Designing a minibinder against a PilZ domain protein

The target, a PilZ domain-containing protein from Acetobacter: MEAVALMRTRYDRPRNNQTDSLLQFDSVQPSYEHSHEGMRVRRLRGFDSRTGHFPARIGDQCRLAFSAGGVALSARGATLQDVVRVVYLVKDASKLSSCGSFASDALGANRPATTVLVVEKFDRPEIEIELELIARIPEHALSA

The starting binder, 74 residues long: SDEDEEEDSVLFEFIGDTIIIKLGKEISEEEKEEIEEAAEKIQDNYDPEEVYEKVKDMTPEEILEYLLELLKSL

Folding the sequences together gives this model.
Amino acid sequence: MEAVALMRTRYDRPRNNQTDSLLQFDSVQPSYEHSHEGMRVRRLRGFDSRTGHFPARIGDQCRLAFSAGGVALSARGATLQDVVRVVYLVKDASKLSSCGSFASDALGANRPATTVLVVEKFDRPEIEIELELIARIPEHALSA
Amino acid sequence: SDEDEEEDSVLFEFIGDTIIIKLGKEISEEEKEEIEEAAEKIQDNYDPEEVYEKVKDMTPEEILEYLLELLKSL
Repeated sequence: MEAVALMRTRYDRPRNNQTDSLLQFDSVQPSYEHSHEGMRVRRLRGFDSRTGHFPARIGDQCRLAFSAGGVALSARGATLQDVVRVVYLVKDASKLSSCGSFASDALGANRPATTVLVVEKFDRPEIEIELELIARIPEHALSA
Repeated sequence: SDEDEEEDSVLFEFIGDTIIIKLGKEISEEEKEEIEEAAEKIQDNYDPEEVYEKVKDMTPEEILEYLLELLKSL
């Protein structure tokens, strides 16, 4: 038997999700939030920071998104070694296997908890993957 | 424009310590954040095997209610 019993729960659409009329904004920069687990960095997307282009391959986007994550964390005194949770947002979970080596390289010996969200689409069609990282804030960074 | 099938459903799969959540349609940022928080709280507070044992005989509707109640209790 596989290591996990397959649990499938259907959550019929009980809520309205019409957001077409709301103001939409498109941000290529990560956002930061505090949480009880530390700091969450959202909207880590794998684009070339010089050109704004997204590589076509999800693996290349994954590598760049982790690199952007490292930069975002270092701005707050943390590193990828402080990450306790990674959230992967992808359109097609079968493509996520292309990211495994890049994730392992970025995280090293660190083994954060992992959540994968399979979304229908992103706000930009060229996006194949987005990351969120939750990191413990080092004590010296908190004193700033 | 609305698809009335199972594409509107959220599916949860547990593979080892990883939880996979399939969002069947476009959802709001707020709904995404609620789902993320639910998954994280479940991973932090419950063994996936224990959750499976509690829900394996439930109907899909009962499972959804159980998971939402876990969210509220945490």

The site centres on the target strand from Ala113 to Val119, with Arg40, Arg42 and Arg85 on nearby strands. The binder meets it mainly with its second strand and first helix. All structures and changes in binding here come from computation, not experiment. Each mutant is built on, and compared with, the best design so far.

1. What does Q43G do in the binder's first helix? It is predicted to weaken binding. Gln43 hydrogen-bonds to the target's Arg85, Thr115 and Thr114 backbone. Glycine has no side chain to do this and tends to loosen helices, which may be why the mutant cannot be placed reliably.

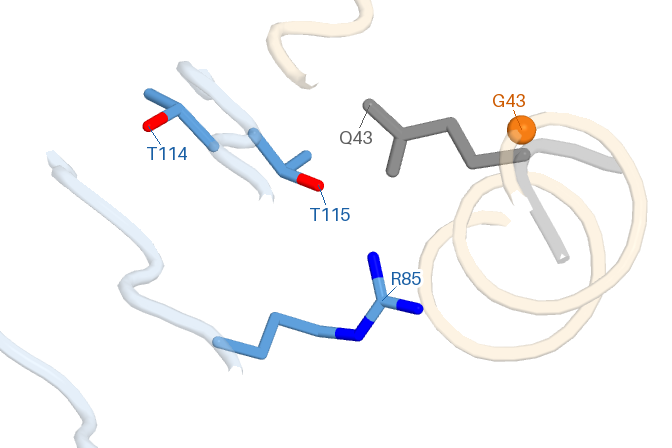
Q43G overlaid on the earlier pose near target Arg85, Thr114 and Thr115, with the old side chain gray, the new one orange and target residues blue. The close-ups each come from a single predicted structure, whose polar contacts are dashed; the discussion ignores those that don't recur across predictions.

2. How does I19H+K22R fare in the second strand? It ranks worse. Binder Ile19 makes backbone hydrogen bonds with target Thr114 and Val116, and binder Lys22 rests on target Val118. The mutant has no dependable pose, and either mutation could be responsible.

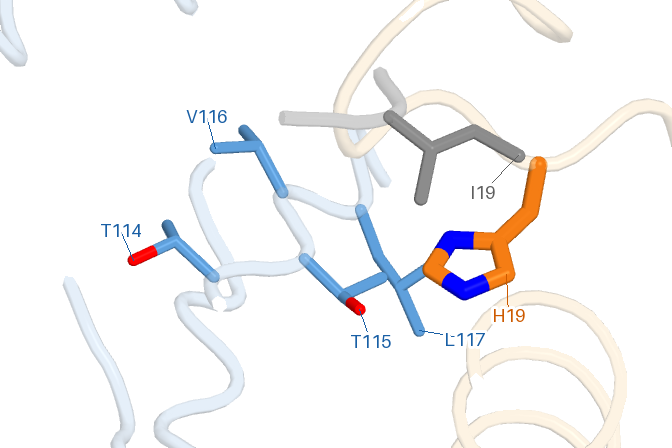
I19H overlaid on the earlier pose, beside target Thr114 to Leu117.

3. What about V10F, in a binder loop? Predicted affinity stays about level. The pose shifts, but neither valine nor the larger phenylalanine holds a contact with the target.

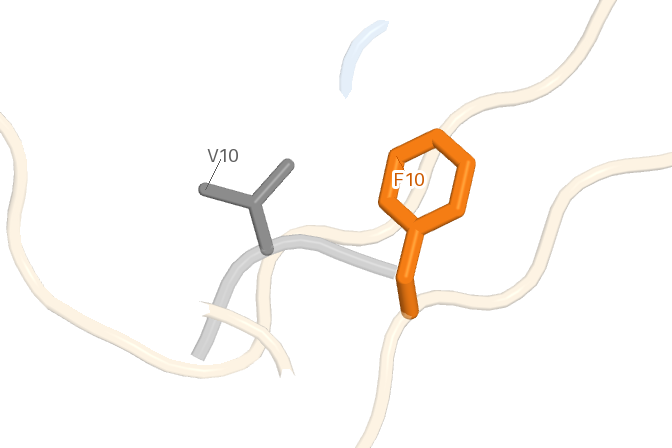
V10F, with the old binder overlaid on the new pose.

4. What happens with D2S, near the binder's N-terminus? The ranking hardly moves. Although the binder repositions, neither aspartate nor serine engages the target, so this charge seems dispensable.

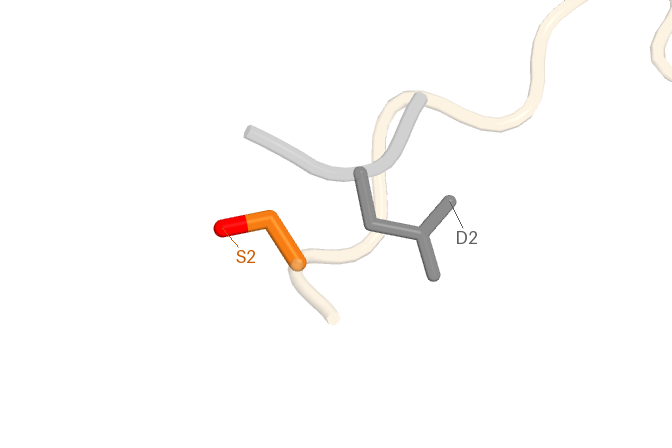
D2S, with the old binder overlaid on the new pose.

5. How does E36Y affect the first helix? It is expected to reduce affinity. Binder Glu36 forms salt bridges with target Arg40 and Arg42 and lies against Leu117, though close to the negative Glu132. With tyrosine, the pose becomes uncertain. A bulky neutral ring is probably a poor substitute for an acid between two arginines.

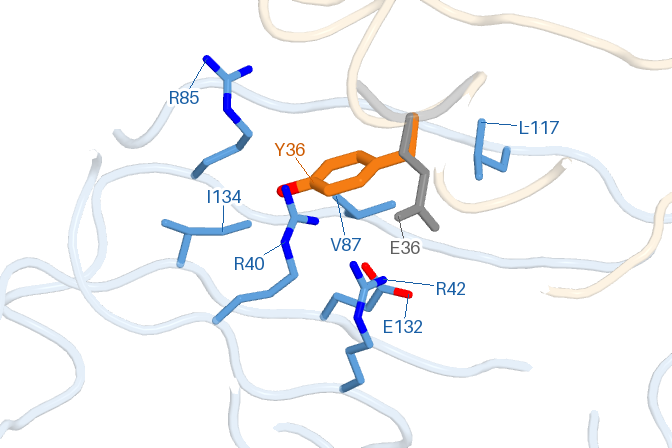
E36Y overlaid on the earlier pose, among target Arg40, Arg42, Leu117 and Glu132.

6. What comes of I19L+Y52F, in the second strand and second helix? Predicted binding is much the same. Binder Leu19 keeps the backbone bonds to target Thr114 and Val116, which need no particular side chain, and position 52 makes no lasting contact. The pose shifts, separating binder Glu33 from the target's own Glu33 without evident benefit.

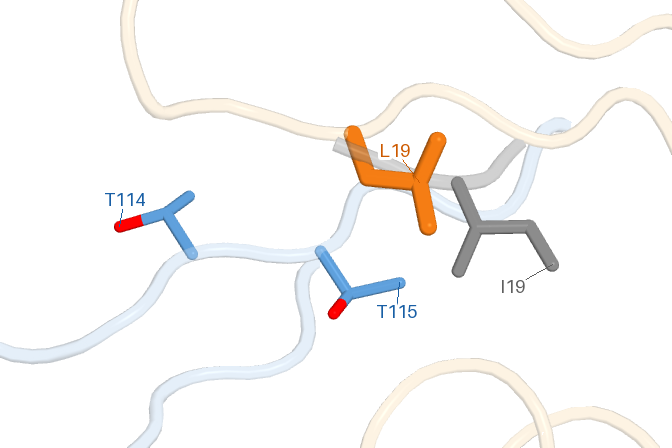
I19L beside target Thr114 and Thr115.

7. And D44L, in the first helix? Predicted affinity falls. Binder Asp44 pairs with target Arg85 while sitting near the like-charged Glu37. Leucine can make neither interaction, and the mutant finds no reliable placement, suggesting that the salt bridge outweighs the repulsion.

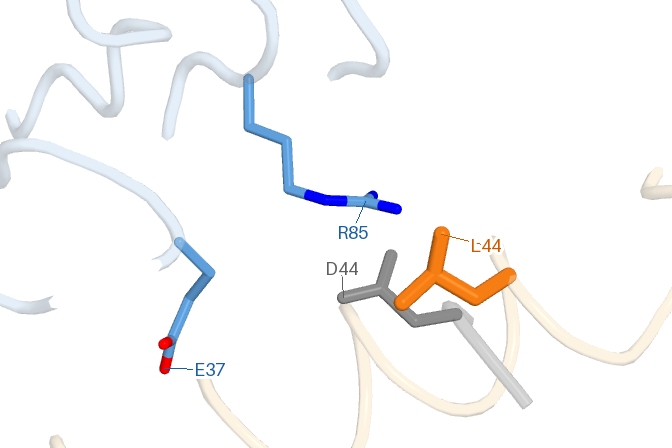
D44L near target Glu37 and Arg85.

8. What does K25N do in the loop after the second strand? It ranks far better and becomes the best design so far. Binder Lys25 only grazes target Glu120, whereas Asn25 packs against it. In the shifted pose, binder Leu23 and Lys32 settle on target Leu117, with Lys32 leaving Leu89. The shorter side chain may allow a snugger fit.

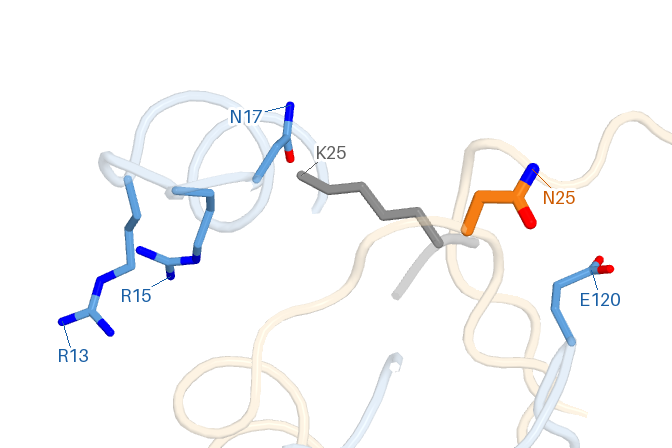
K25N with target Arg13, Arg15, Asn17 and Glu120.

9. How does K22I fare in the second strand? No real change in affinity is predicted. Isoleucine rests on target Val118 just as lysine does, so the contact apparently needs only the hydrocarbon that both provide.

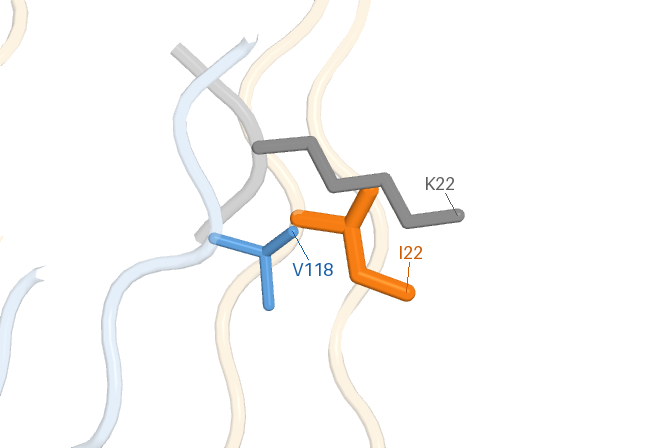
K22I beside target Val118.

10. What follows from E30D+E65A, in the first and third helices? The mutant ranks far worse. Neither position holds onto the target before or after, but the pose moves and binder Glu33 loses a salt bridge with target Arg42. That loss may contribute, though the two mutations' effects cannot be separated.

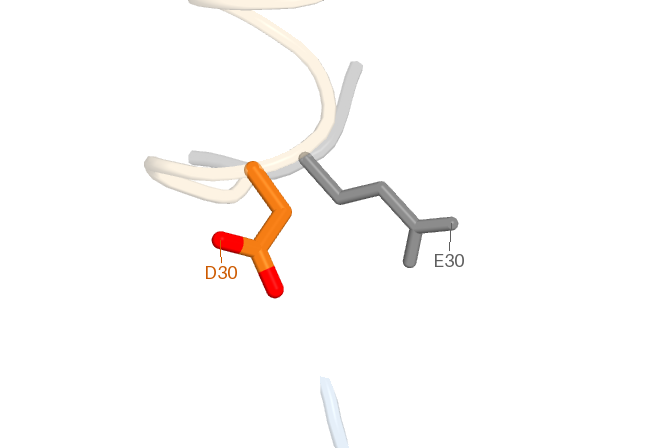
E30D, with the old binder overlaid on the new pose.

11. What about E5F+K72E, near the binder's two ends? The pair is predicted to strengthen binding and is carried forward. Neither original residue has a steady partner. Now Phe5 brushes target Glu120, while Glu72 lies against target Val4 and forms a salt bridge with Arg8. As the pose shifts, binder Asp8 and Glu31 reach target Arg10, and binder Ile35 meets target Leu6. Engaging the target's N-terminal stretch may help, but neither mutation can take sole credit.

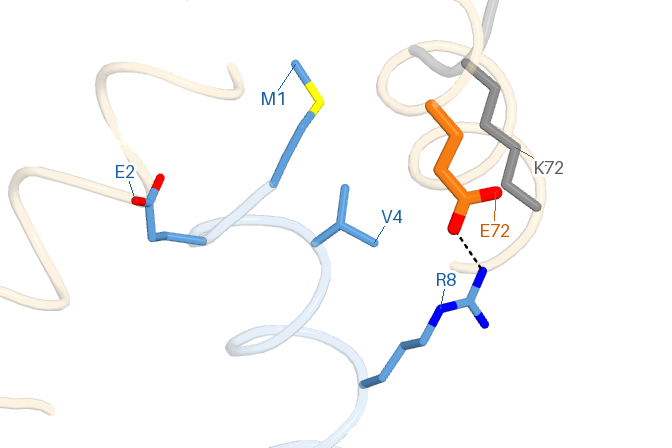
K72E with target Met1, Glu2, Val4 and Arg8.

12. How does D17N play out, just before the second strand? It is predicted to weaken binding. Both residues only skim target Thr114. Binder Glu31 and Glu40 gain salt bridges to target Arg13 and Arg85, while binder Glu61 loses a hydrogen bond to target Tyr11. These contacts do not clearly explain the decline, though losing an acid near an arginine-rich surface might.

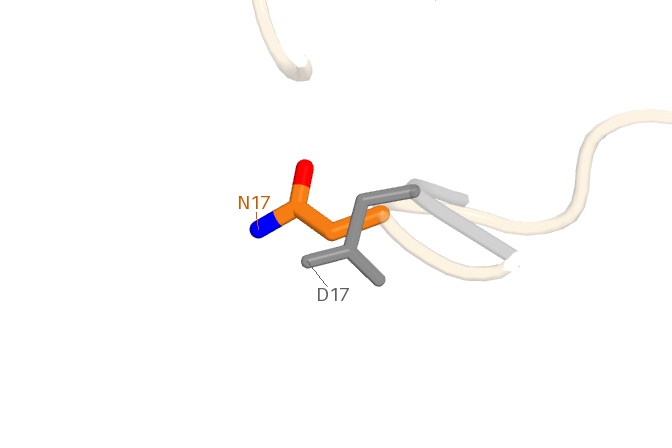
D17N in its binder loop.

13. What does L67V do in the third helix? Predicted affinity rises, and this mutant becomes the best design so far. Neither leucine nor valine makes a lasting contact with the target, so the contacts leave the gain unexplained.

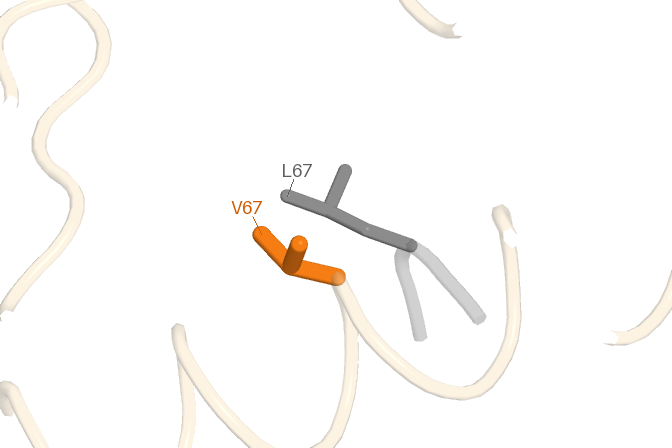
L67V in the binder's third helix.

14. And I27R, in the loop before the first helix? It ranks about the same. Position 27 has no steady partner either way, but the pose changes. Binder Glu26 gains bonds to target Glu120 and Lys121, and binder Lys32 moves away from the like-charged target Arg42. Meanwhile, binder Leu23 and Asn25 lose their packing on target Leu117 and Glu120. The gains and losses may cancel.

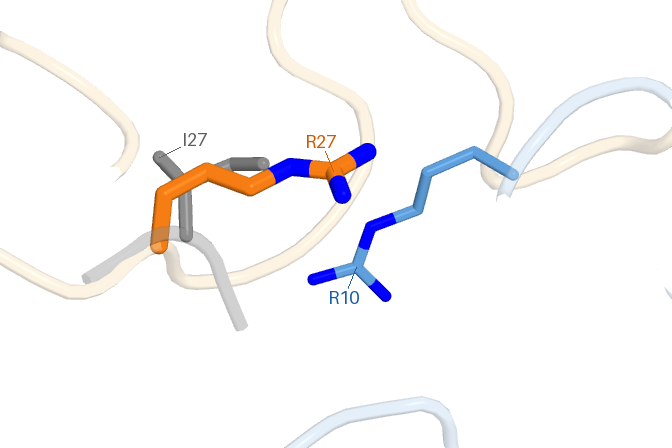
I27R near target Arg10, with the old binder overlaid on the new pose.

15. What results from I21V+L64A, in the second strand and third helix? The pair is expected to reduce affinity. Binder Val21 keeps isoleucine's backbone bonds to target Val116 and Val118 and its contact with Leu117, and binder Ala64 newly touches target Met7. However, the pose shifts and binder Ile19 loses its backbone bond to target Thr114. The strand pairing may be fraying, through either mutation or both.

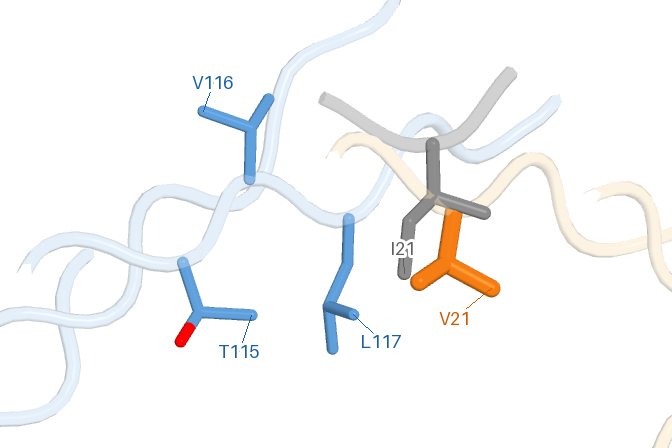
I21V beside target Thr115, Val116 and Leu117.

16. How does Q43V fare in the first helix? Predicted affinity falls sharply. In place of glutamine's hydrogen bonds, valine makes only glancing contact with target Arg85 and Ala113. Binder Thr18 and Ile19 also lose their hold on target Thr114. Together with Q43G, this suggests that glutamine's long polar side chain anchors this end of the paired strands.

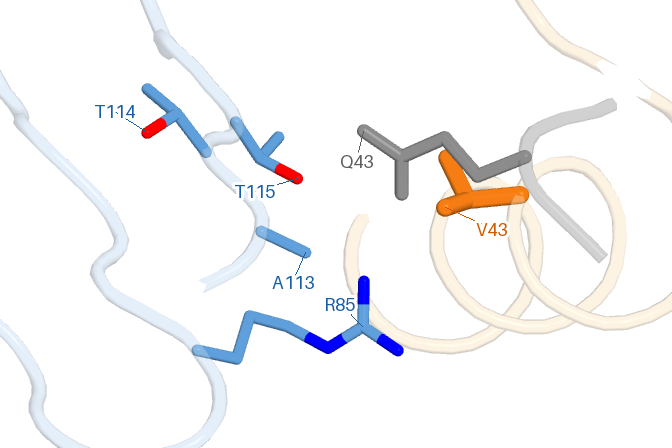
Q43V with target Arg85, Ala113, Thr114 and Thr115.

17. What does E65S do in the third helix? It leaves predicted binding about unchanged and is not kept. Neither residue engages the target, and new contacts from binder Glu34 to target Met1 and Glu2 bring no evident gain.

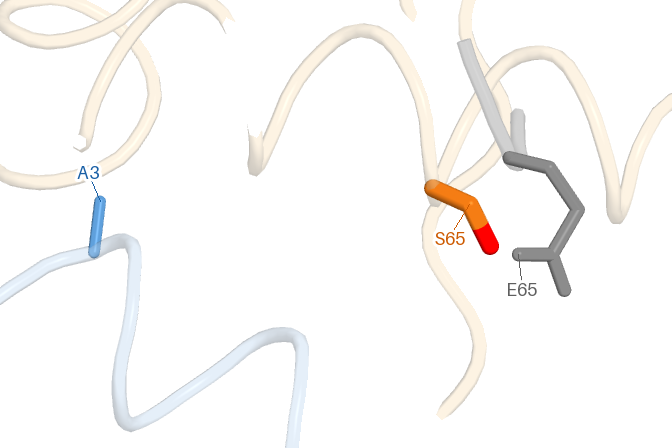
E65S near target Ala3.

The best design overall carries E5F+K25N+L67V+K72E. It ranks far better than the start, and its interface is predicted with confidence.

Its sequence: SDEDFEEDSVLFEFIGDTIIIKLGNEISEEEKEEIEEAAEKIQDNYDPEEVYEKVKDMTPEEILEYVLELLESL

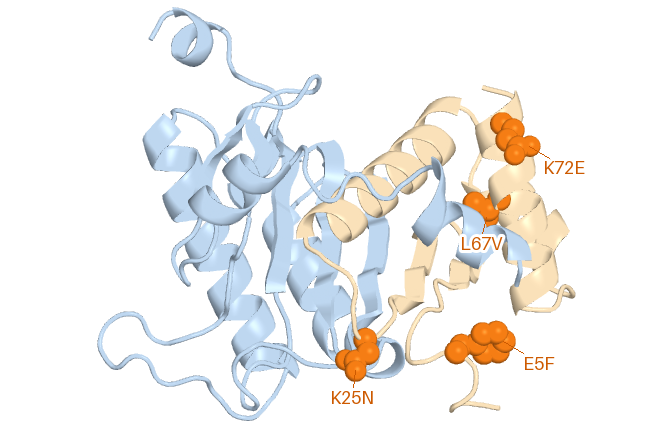
The final complex, with the target pale blue, the binder pale orange and side chains that differ from the start as orange spheres.

The predictions favor a binder that pairs a strand with the target's. Binder Ile19, Ile21 and Leu23 supply backbone bonds to target Thr114, Val116 and Val118, while side chains pack around Val116 to Val118. Leucine is tolerated at binder position 19 and isoleucine at 22, and asparagine is preferred to lysine at 25.

Along the first helix, they favor glutamine at 43 for its hydrogen bonds, and acids at 33, 36, 40 and 44 facing the target's Arg40, Arg42 and Arg85. Binder Asp17, which pairs with target Arg111 in the final model, is also worth keeping. Val67 and the Phe5 and Glu72 pair are favored too, although none holds a steady contact in that model.

The changes to avoid, by these predictions, are removing the polar side chain at 43, neutralizing the acids at 17, 36 or 44, and loosening the strand pairing at target Thr114.